# Side-chain replacements in a minibinder against a DUF4625 protein

The target was a DUF4625 domain-containing protein from Bacteroidota.

Target sequence: MRKVWALIPVCVLMACKKEQVELMPKEPTIELISVGPGQVVEFQTAVVLRFSYKDGDGDLGRTDPDDHSLWVKDSRLNAPDGYHIIPLAPPDAEVAIQGELEVQLRPLFLLGNSTQEVMTYSFHVVDRAGNRSNTITTPAITIIAAPDNE

Starting binder sequence: MKSLKEALKELEKKLKKEPGMSEKLKKEIIKEAAENIYKLIVYSFMVKYLPSPNASPNPEALREKFEYFVKTKKGKRWLKKNFPEALPFFQ

In silico complex, binder last:
């Protein structure tokens, strides 16, 4: 015997989700959770970026691994690195999404011959419609020369 | 094995002997060959030093990083070891 009244709460939840989608912006927004470590050995220490996202129409992420949605710029350089984000909702769904992402960034290295350099990252995301998020600048990271045995 | 510089010189020499090929086309072929060799060197640098599981290369960013790297002591040493024929082009 199945209880029919148990289905009514599901319908109410769907209505609330629709209302929530209409209130969220279509453009993605991001907030920094962490970037680190704050000191790295060039080429060796992995840098991990963690951030949260909100996207009112759920179109952050792409199916092609060669298409980039996350753009991360080193303050010492002009061109950003691109990173792939997997689809975070079905492609045809217009649903609000939110969550957290963790991305291992390309290794840092010293651009000159000094033993130490300091930089920041600036990053943003771009959804499938081409909308850009806000841009975040991270705390500084110190890069230290690798040992001579490299 | 034939050095990269020697290979480009031989291609240029063979192209000069092509009757009916314009000088413009000969220059374009040499330019494209040199550009492809440069990409090979840059991608070799990426694979060695800048691996990432999450990204394919952004060519402009990778080129910018390589241009800094090749001017460092470590970069010149790496280039001399792996692509010695290219060293004069990255002084």
């Amino acid at each position: 015997m199945r209880k029919v009244w148990a289905l009514i709460p599901v319908c109410v939840l769907m209505a609330c989700k629709k209302e929530q989608v209409e209130l969220m912006p279509k453009e993605p927004t991001i907030e920094l959770i962490s970037v680190g470590p704050g000191q790295v050995v060039e080429f060796q220490t992995a840098v991990v970026l963690r951030f949260s996202y909100k996207d009112g129409d759920g179109d952050l992420g792409r199916t092609d691994p060669d298409d980039h949605s996350l753009w991360v710029k080193d303050s010492r350089l002009n061109a950003p690195d691109g990173y792939h984000i997997i689809p975070l909702a079905p492609p045809d769904a217009e649903v609000a999404i939110q969550g957290e992402l963790e991305v291992q960034l390309r290794p840092l290295f010293l651009l000159g011959n000094s033993t130490q350099e300091v930089m920041t990252y600036s990053f943003h995301v771009v959804d499938r419609a081409g909308n850009r998020s806000n841009t975040i600048t991270t705390p500084a990271i110190t890069i230290i020369a690798a040992p001579d045995n490299e | 094995m034939k050095s990269l510089k020697e290979a480009l010189k031989e291609l240029e020499k063979k192209l000069k002997k092509e009757p009916g090929m314009s000088e413009k086309l000969k220059k374009e072929i040499i330019k494209e060959a040199a550009e492809n060799i440069y990409k090979l060197i840059v991608y070799s640098f990426m694979v060695k030093y800048l691996p990432s599981p999450n990204a394919s290369p952004n060519p402009e960013a990778l080129r910018e990083k390589f241009e800094y790297f090749v001017k460092t002591k470590k970069g010149k040493r790496w280039l001399k070891k792996n692509f010695p024929e290219a060293l004069p082009f990255f002084q």

All structures and binding outcomes were predicted by computation, and none was measured.

## Round 1: A61P + K74R

With A61P + K74R in place, the binder was predicted to engage the target about as well as the starting design, which remained the current lead. In helix 4, P61 kept alanine's contact with target A79 and added P80. In helix 5, R74 still lay against target F43 but traded lysine's salt bridge to E42 for a hydrogen bond to the P147 backbone. Gains and losses may have cancelled.

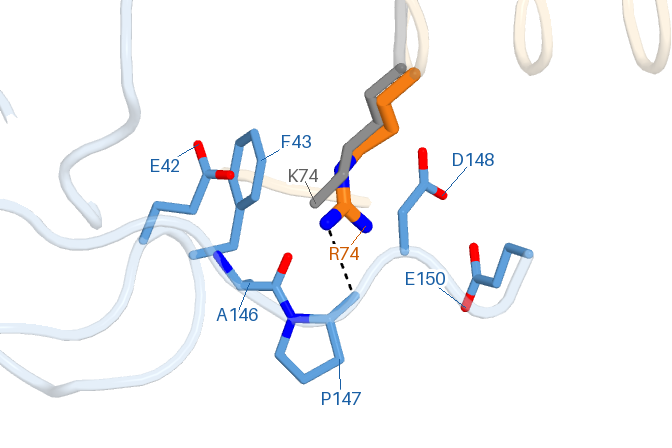
K74R near target E42, F43 and P147, with the old side chain gray, the new one orange and target residues blue. Only one of the repeated predictions is pictured each time, with dashes for its possible hydrogen bonds; the text goes by what most predictions agree on, which may be fewer bonds.

## Round 2: F45S + A55D

Predicted affinity fell when the binder carried F45S + A55D. The helix 3 phenylalanine had rested on target F109, which the small, polar serine did not reach. In the following loop, D55 exchanged alanine's contact with target Y83 for a salt bridge to R106, while binder L50 lost its hold. The new charge pair apparently could not offset the lost nonpolar packing.

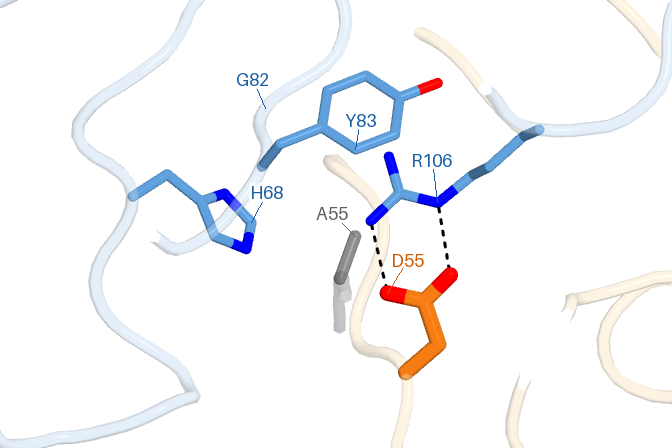
A55D beside target Y83 and R106.

## Round 3: P51G + A55G

For P51G + A55G, computed binding improved, and this variant became the current lead. Both replacements lay in the loop between helices 3 and 4. G51 gave up proline's contact with target P107, while G55 left target Y83 and hydrogen-bonded to R106 through its backbone. Binder P53 gained contact with target R106, and binder N54 with Y83. Glycine permits unusual backbone angles, so either replacement may have helped the loop settle.

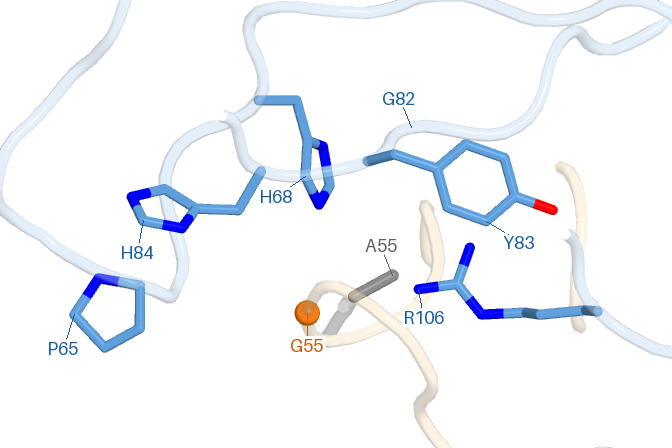
A55G among target Y83, H84 and R106.

## Round 4: G51P + N54Y

According to the prediction, G51P + N54Y bound much like the current lead, and it was not adopted. The restored proline again met target P107. Y54 kept asparagine's contacts with target Y83, V103 and H84, added packing on Q104, and shifted a hydrogen bond from the Q104 backbone to that of E102. Binder L50 and P53 lost contacts, perhaps offsetting these gains.

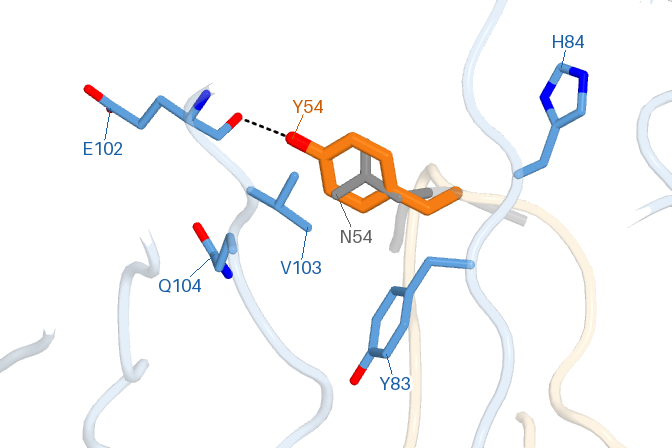
N54Y with target Y83, H84, E102, V103 and Q104.

## Round 5: T72V + R77K

The T72V + R77K variant brought neither gain nor loss in predicted binding and was set aside. Between helices 4 and 5, valine, similar in shape to threonine, kept the contact with target G112 and added N113. In helix 5, K77 paired with target E150, whereas arginine had paired with D148. Preserved shape and charge plausibly explained the tie.

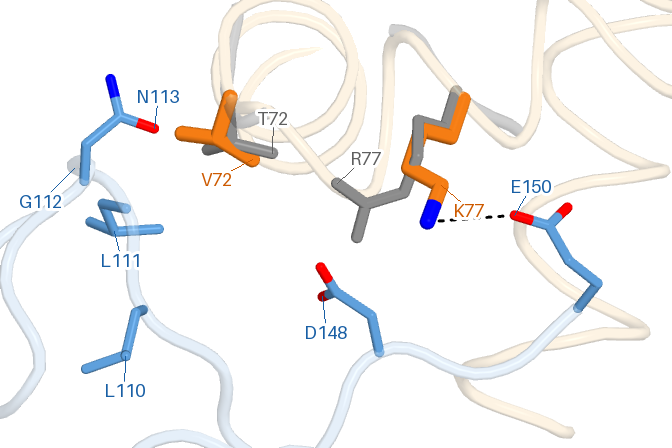
T72V and R77K with target G112, N113, D148 and E150.

## Round 6: S56A + E64R

Set against the current lead, S56A + E64R was inferior in modelled binding. Loop residue A56 kept its backbone hydrogen bonds but lacked the hydroxyl that had bonded to target D66. In helix 4, E64 had lain against target L77 and N78 and hydrogen-bonded to the N78 and A79 backbone, whereas arginine only grazed L77. A carboxylate can accept bonds from backbone NH groups and arginine cannot, making this a plausible cause.

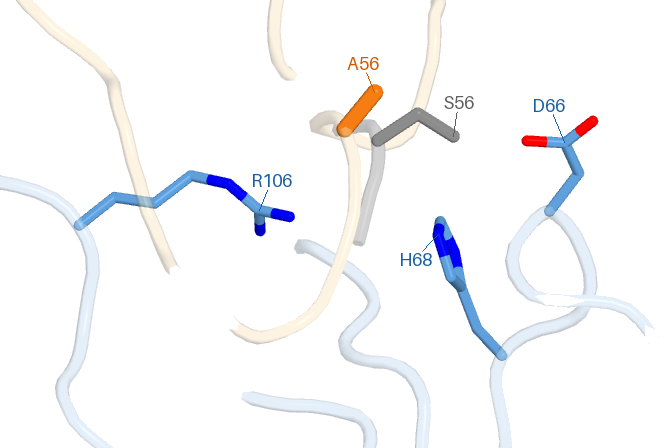
S56A near target D66, H68 and R106.

## Round 7: F69V + T72V

With F69V + T72V, predicted engagement was far weaker. F69 in helix 4 had spanned target F43 and F109, but the shorter valine reached only F109, and binder F45 also lost that residue. V72 still met target G112. Since T72V had been tolerated in round 5, the likelier cause was removal of a ring from this aromatic cluster.

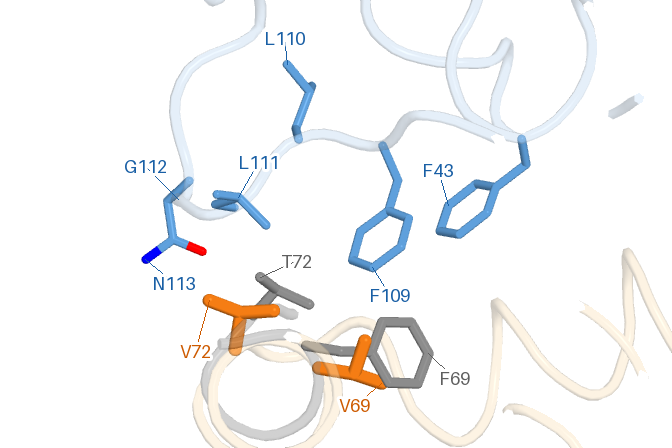
F69V and T72V with target F43, F109 and G112.

## Round 8: F45L + K73R

Carrying F45L + K73R lowered the expected affinity. Leucine, although hydrophobic, did not maintain phenylalanine's contact with target F109. In helix 5, R73 kept its backbone hydrogen bond to target N113 and added packing there. Together with round 2, this suggested that position 45 needed the reach of a ring, though neither round changed it alone.

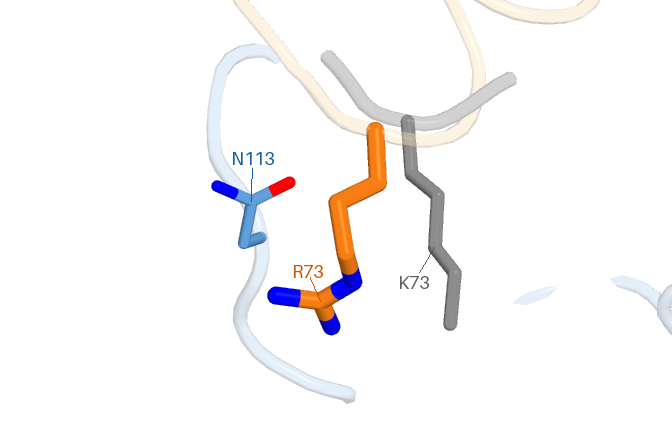
K73R beside target N113.

## Round 9: G55I + R77N

The computed consequence of G55I + R77N was poorer binding. I55 lost glycine's backbone hydrogen bond to target R106, and neighbouring binder residues P53 and N54 shed contacts. Neutral N77 lost the salt bridge to target D148. A branched side chain may have distorted the loop, but the missing charge could also have contributed.

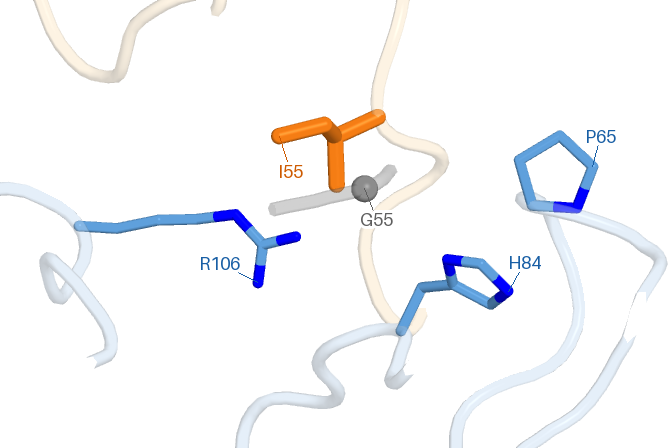
G55I near target P65, H84 and R106.

## Round 10: S52A + K65M

The prediction placed S52A + K65M level with the current lead, which was retained. Loop position 52 only brushed target R106 with either side chain. In helix 4, methionine kept lysine's packing on target F109 but lost the L77 contact and the D81 salt bridge. That bridge appeared dispensable, perhaps because pairing charges also costs them their surrounding water.

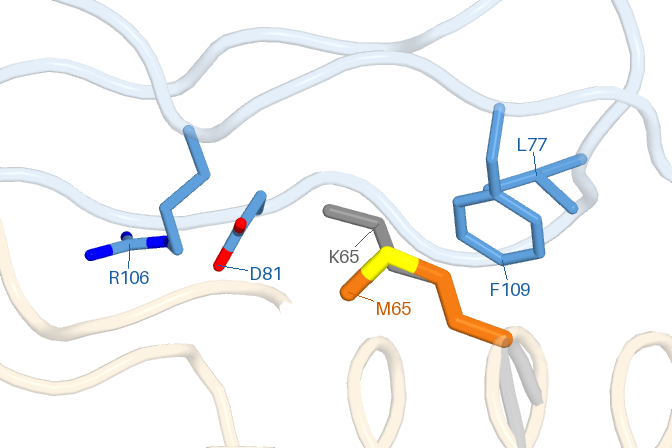
K65M among target L77, D81 and F109.

## Round 11: P53M + G55L

The P53M + G55L variant was dropped, with weaker predicted binding. M53 retained proline's contact with target Q104 but not R106, and L55 lost the backbone hydrogen bond to R106. Between them, binder N54 lost its packing on target Y83 and V103 and its backbone pairing with H84. Added bulk at 55, or loss of proline's rigidity, may have displaced the loop.

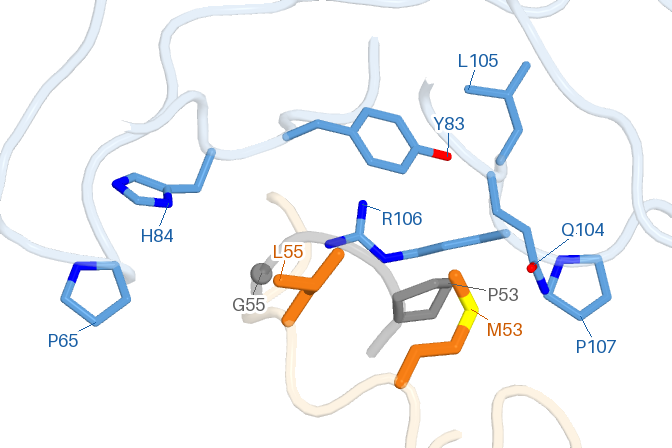
P53M and G55L near target Y83, H84, Q104 and R106.

## Round 12: A61V + K71P

Compared with the current lead, A61V + K71P proved far inferior in computed binding. V61 kept alanine's contacts with target A79 and D81 and added P80, while position 71 lost only a faint contact with target N113. These local changes hardly explained so large a fall. Proline lacks a backbone NH and may have disturbed the end of helix 4, although crowding by valine remained possible.

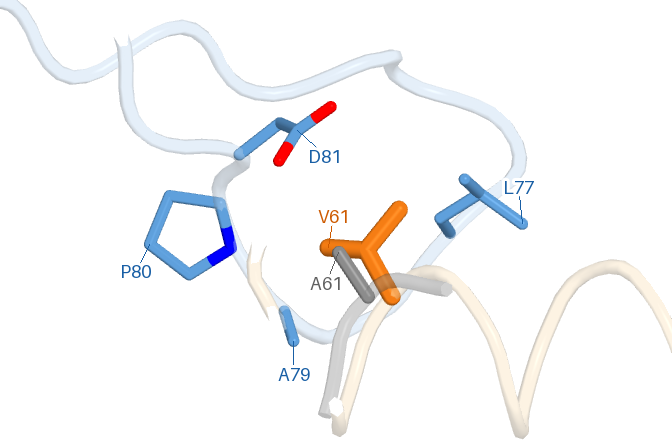
A61V against target A79, P80 and D81.

## Round 13: E60Q + K74I

With E60Q + K74I, the target was engaged about equally well in the model, and the current lead stood. Q60 in helix 4 touched target A79 as glutamate had. I74 kept lysine's contact with target F43 but lost the E42 salt bridge. As in round 1, that bridge seemed unnecessary, and nonpolar contact may have sufficed.

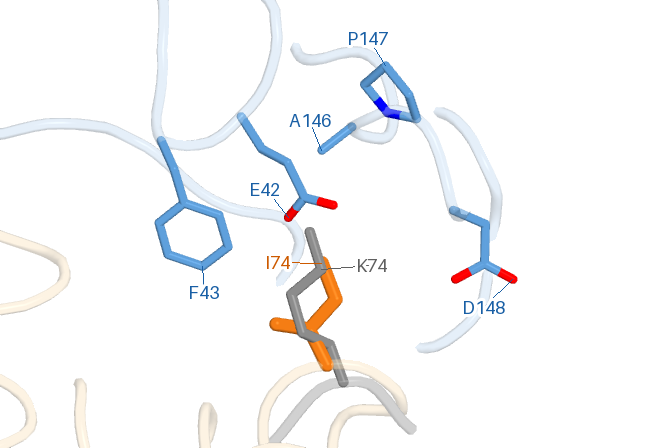
K74I beside target E42 and F43.

## Round 14: N58D + Y68F

Expected affinity held steady with N58D + Y68F, which was not carried forward. Loop residue D58 kept asparagine's contacts with target W71 and D81 but, lacking an amide donor, lost the hydrogen bond to the P80 backbone. In helix 4, F68 covered target L77 and L111 as tyrosine had, suggesting that the hydroxyl added little against these leucines.

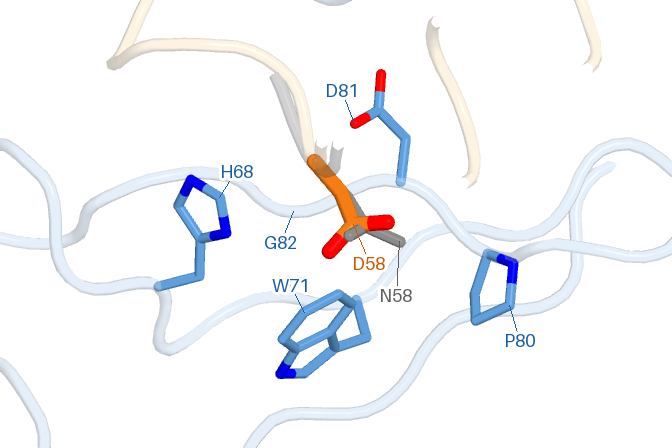
N58D with target W71, P80 and D81.

## Round 15: S52T + R77K

For S52T + R77K, computed binding held, leaving the current lead in place. Threonine, like serine, only skimmed target R106. K77 lost arginine's salt bridge to target D148 and this time found no stable partner. Loss of that bridge alone therefore seemed an unlikely explanation for round 9, pointing more toward G55I there.

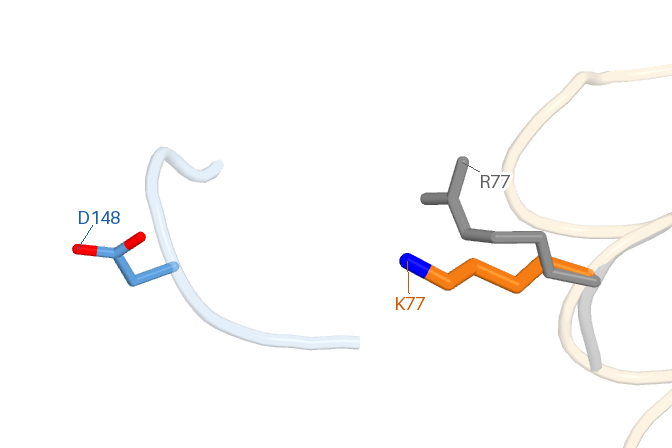
R77K near target D148.

## Round 16: Y49S + F69Y

According to the prediction, Y49S + F69Y bound less well than the current lead. S49 in helix 3 still touched target F43, and Y69 still spanned F43 and F109, although binder K74 lost F43. The retained contacts left the cause unclear. Serine offered less surface than tyrosine, and the new hydroxyl at 69 may have suited the nonpolar patch poorly.

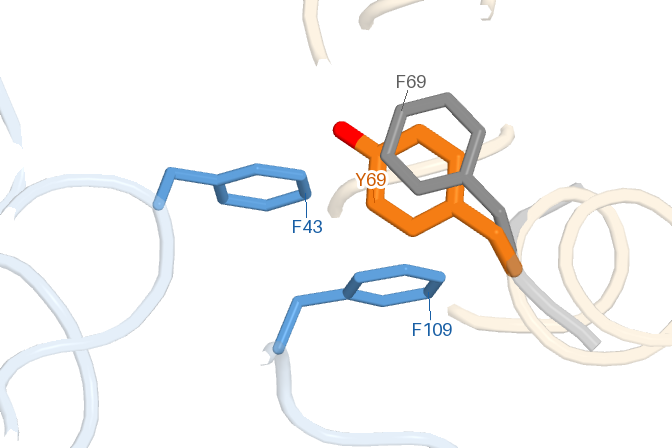
F69Y with target F43 and F109.

## Round 17: K39G + N54Y

The K39G + N54Y variant was kept as the current lead, with better predicted binding. Position 39 in helix 3 had no lasting target contact before or after. Y54 preserved asparagine's interactions and added packing on target Q104. Elsewhere, binder S22 and L25 gained contacts with target D66, while binder L50 and P53 lost packing.

N54Y had given no net gain alongside G51P, so the benefit could not be assigned to tyrosine alone. The proline may have masked it earlier, or G39 may have let the helices shift.

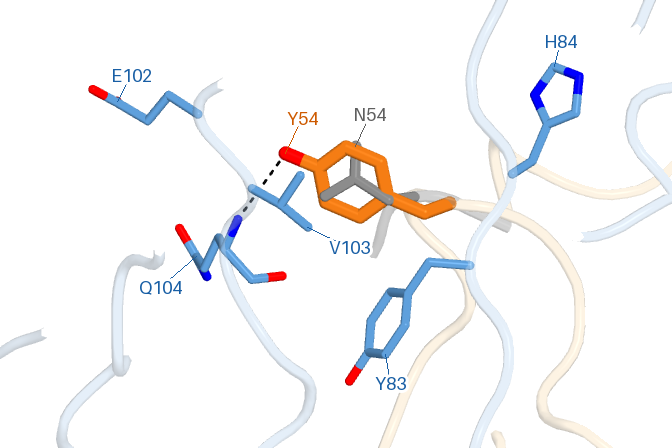
N54Y against target Y83, H84, V103 and Q104.

## Round 18: Y49F + P57G

Set against the current lead, Y49F + P57G was inferior in predicted binding. F49 kept tyrosine's contact with target F43, but G57 gave up proline's packing on R106. Binder Y54 lost its hydrogen bonds to target H84 and Q104, and binder S56 its bond to H68. Proline may have held this loop in shape, although the missing hydroxyl at 49 could also have mattered.

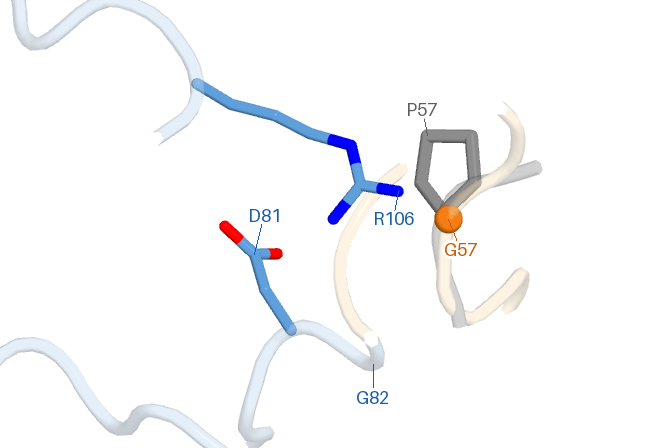
P57G near target D81, G82 and R106.

## The final design

The best design came from round 17 and carried K39G + P51G + N54Y + A55G. It was predicted to bind far better than the starting design, with a confidently modelled interface.

Final binder sequence: MKSLKEALKELEKKLKKEPGMSEKLKKEIIKEAAENIYGLIVYSFMVKYLGSPYGSPNPEALREKFEYFVKTKKGKRWLKKNFPEALPFFQ

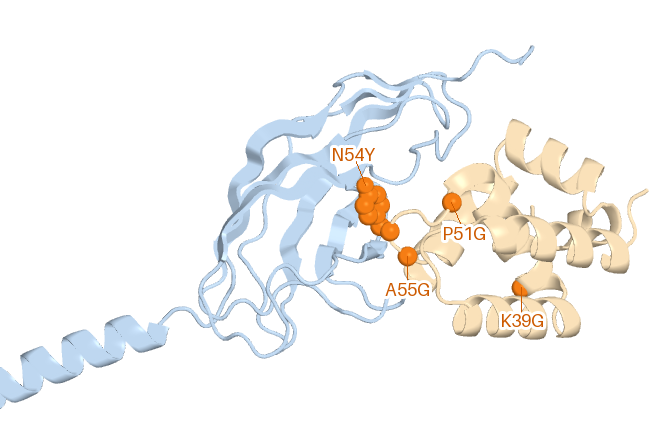
The whole final complex, with the target pale blue, the binder pale orange and side chains that differ from the start as orange spheres.

## What the target wants from a binder

Because replacements came in pairs, preferences at single positions were inferences. The predictions favored aromatic binder residues F45, Y49 and F69 against target F43 and F109, with tyrosine or phenylalanine at 68 covering target L77 and L111. They also favored an acidic side chain at binder position 64, facing the backbone of target N78 and A79.

In the binder loop, the favored arrangement placed Y54 against target Y83, V103 and Q104, with its backbone paired to H84, followed by G55 and P57 at target R106. Salt bridges from binder positions 65, 74 and 77 appeared optional.

The changes to avoid, according to the predictions, were smaller side chains in the aromatic cluster, bulk or charge at 55, glycine at 57, charge reversal at 64 and probably proline at 71.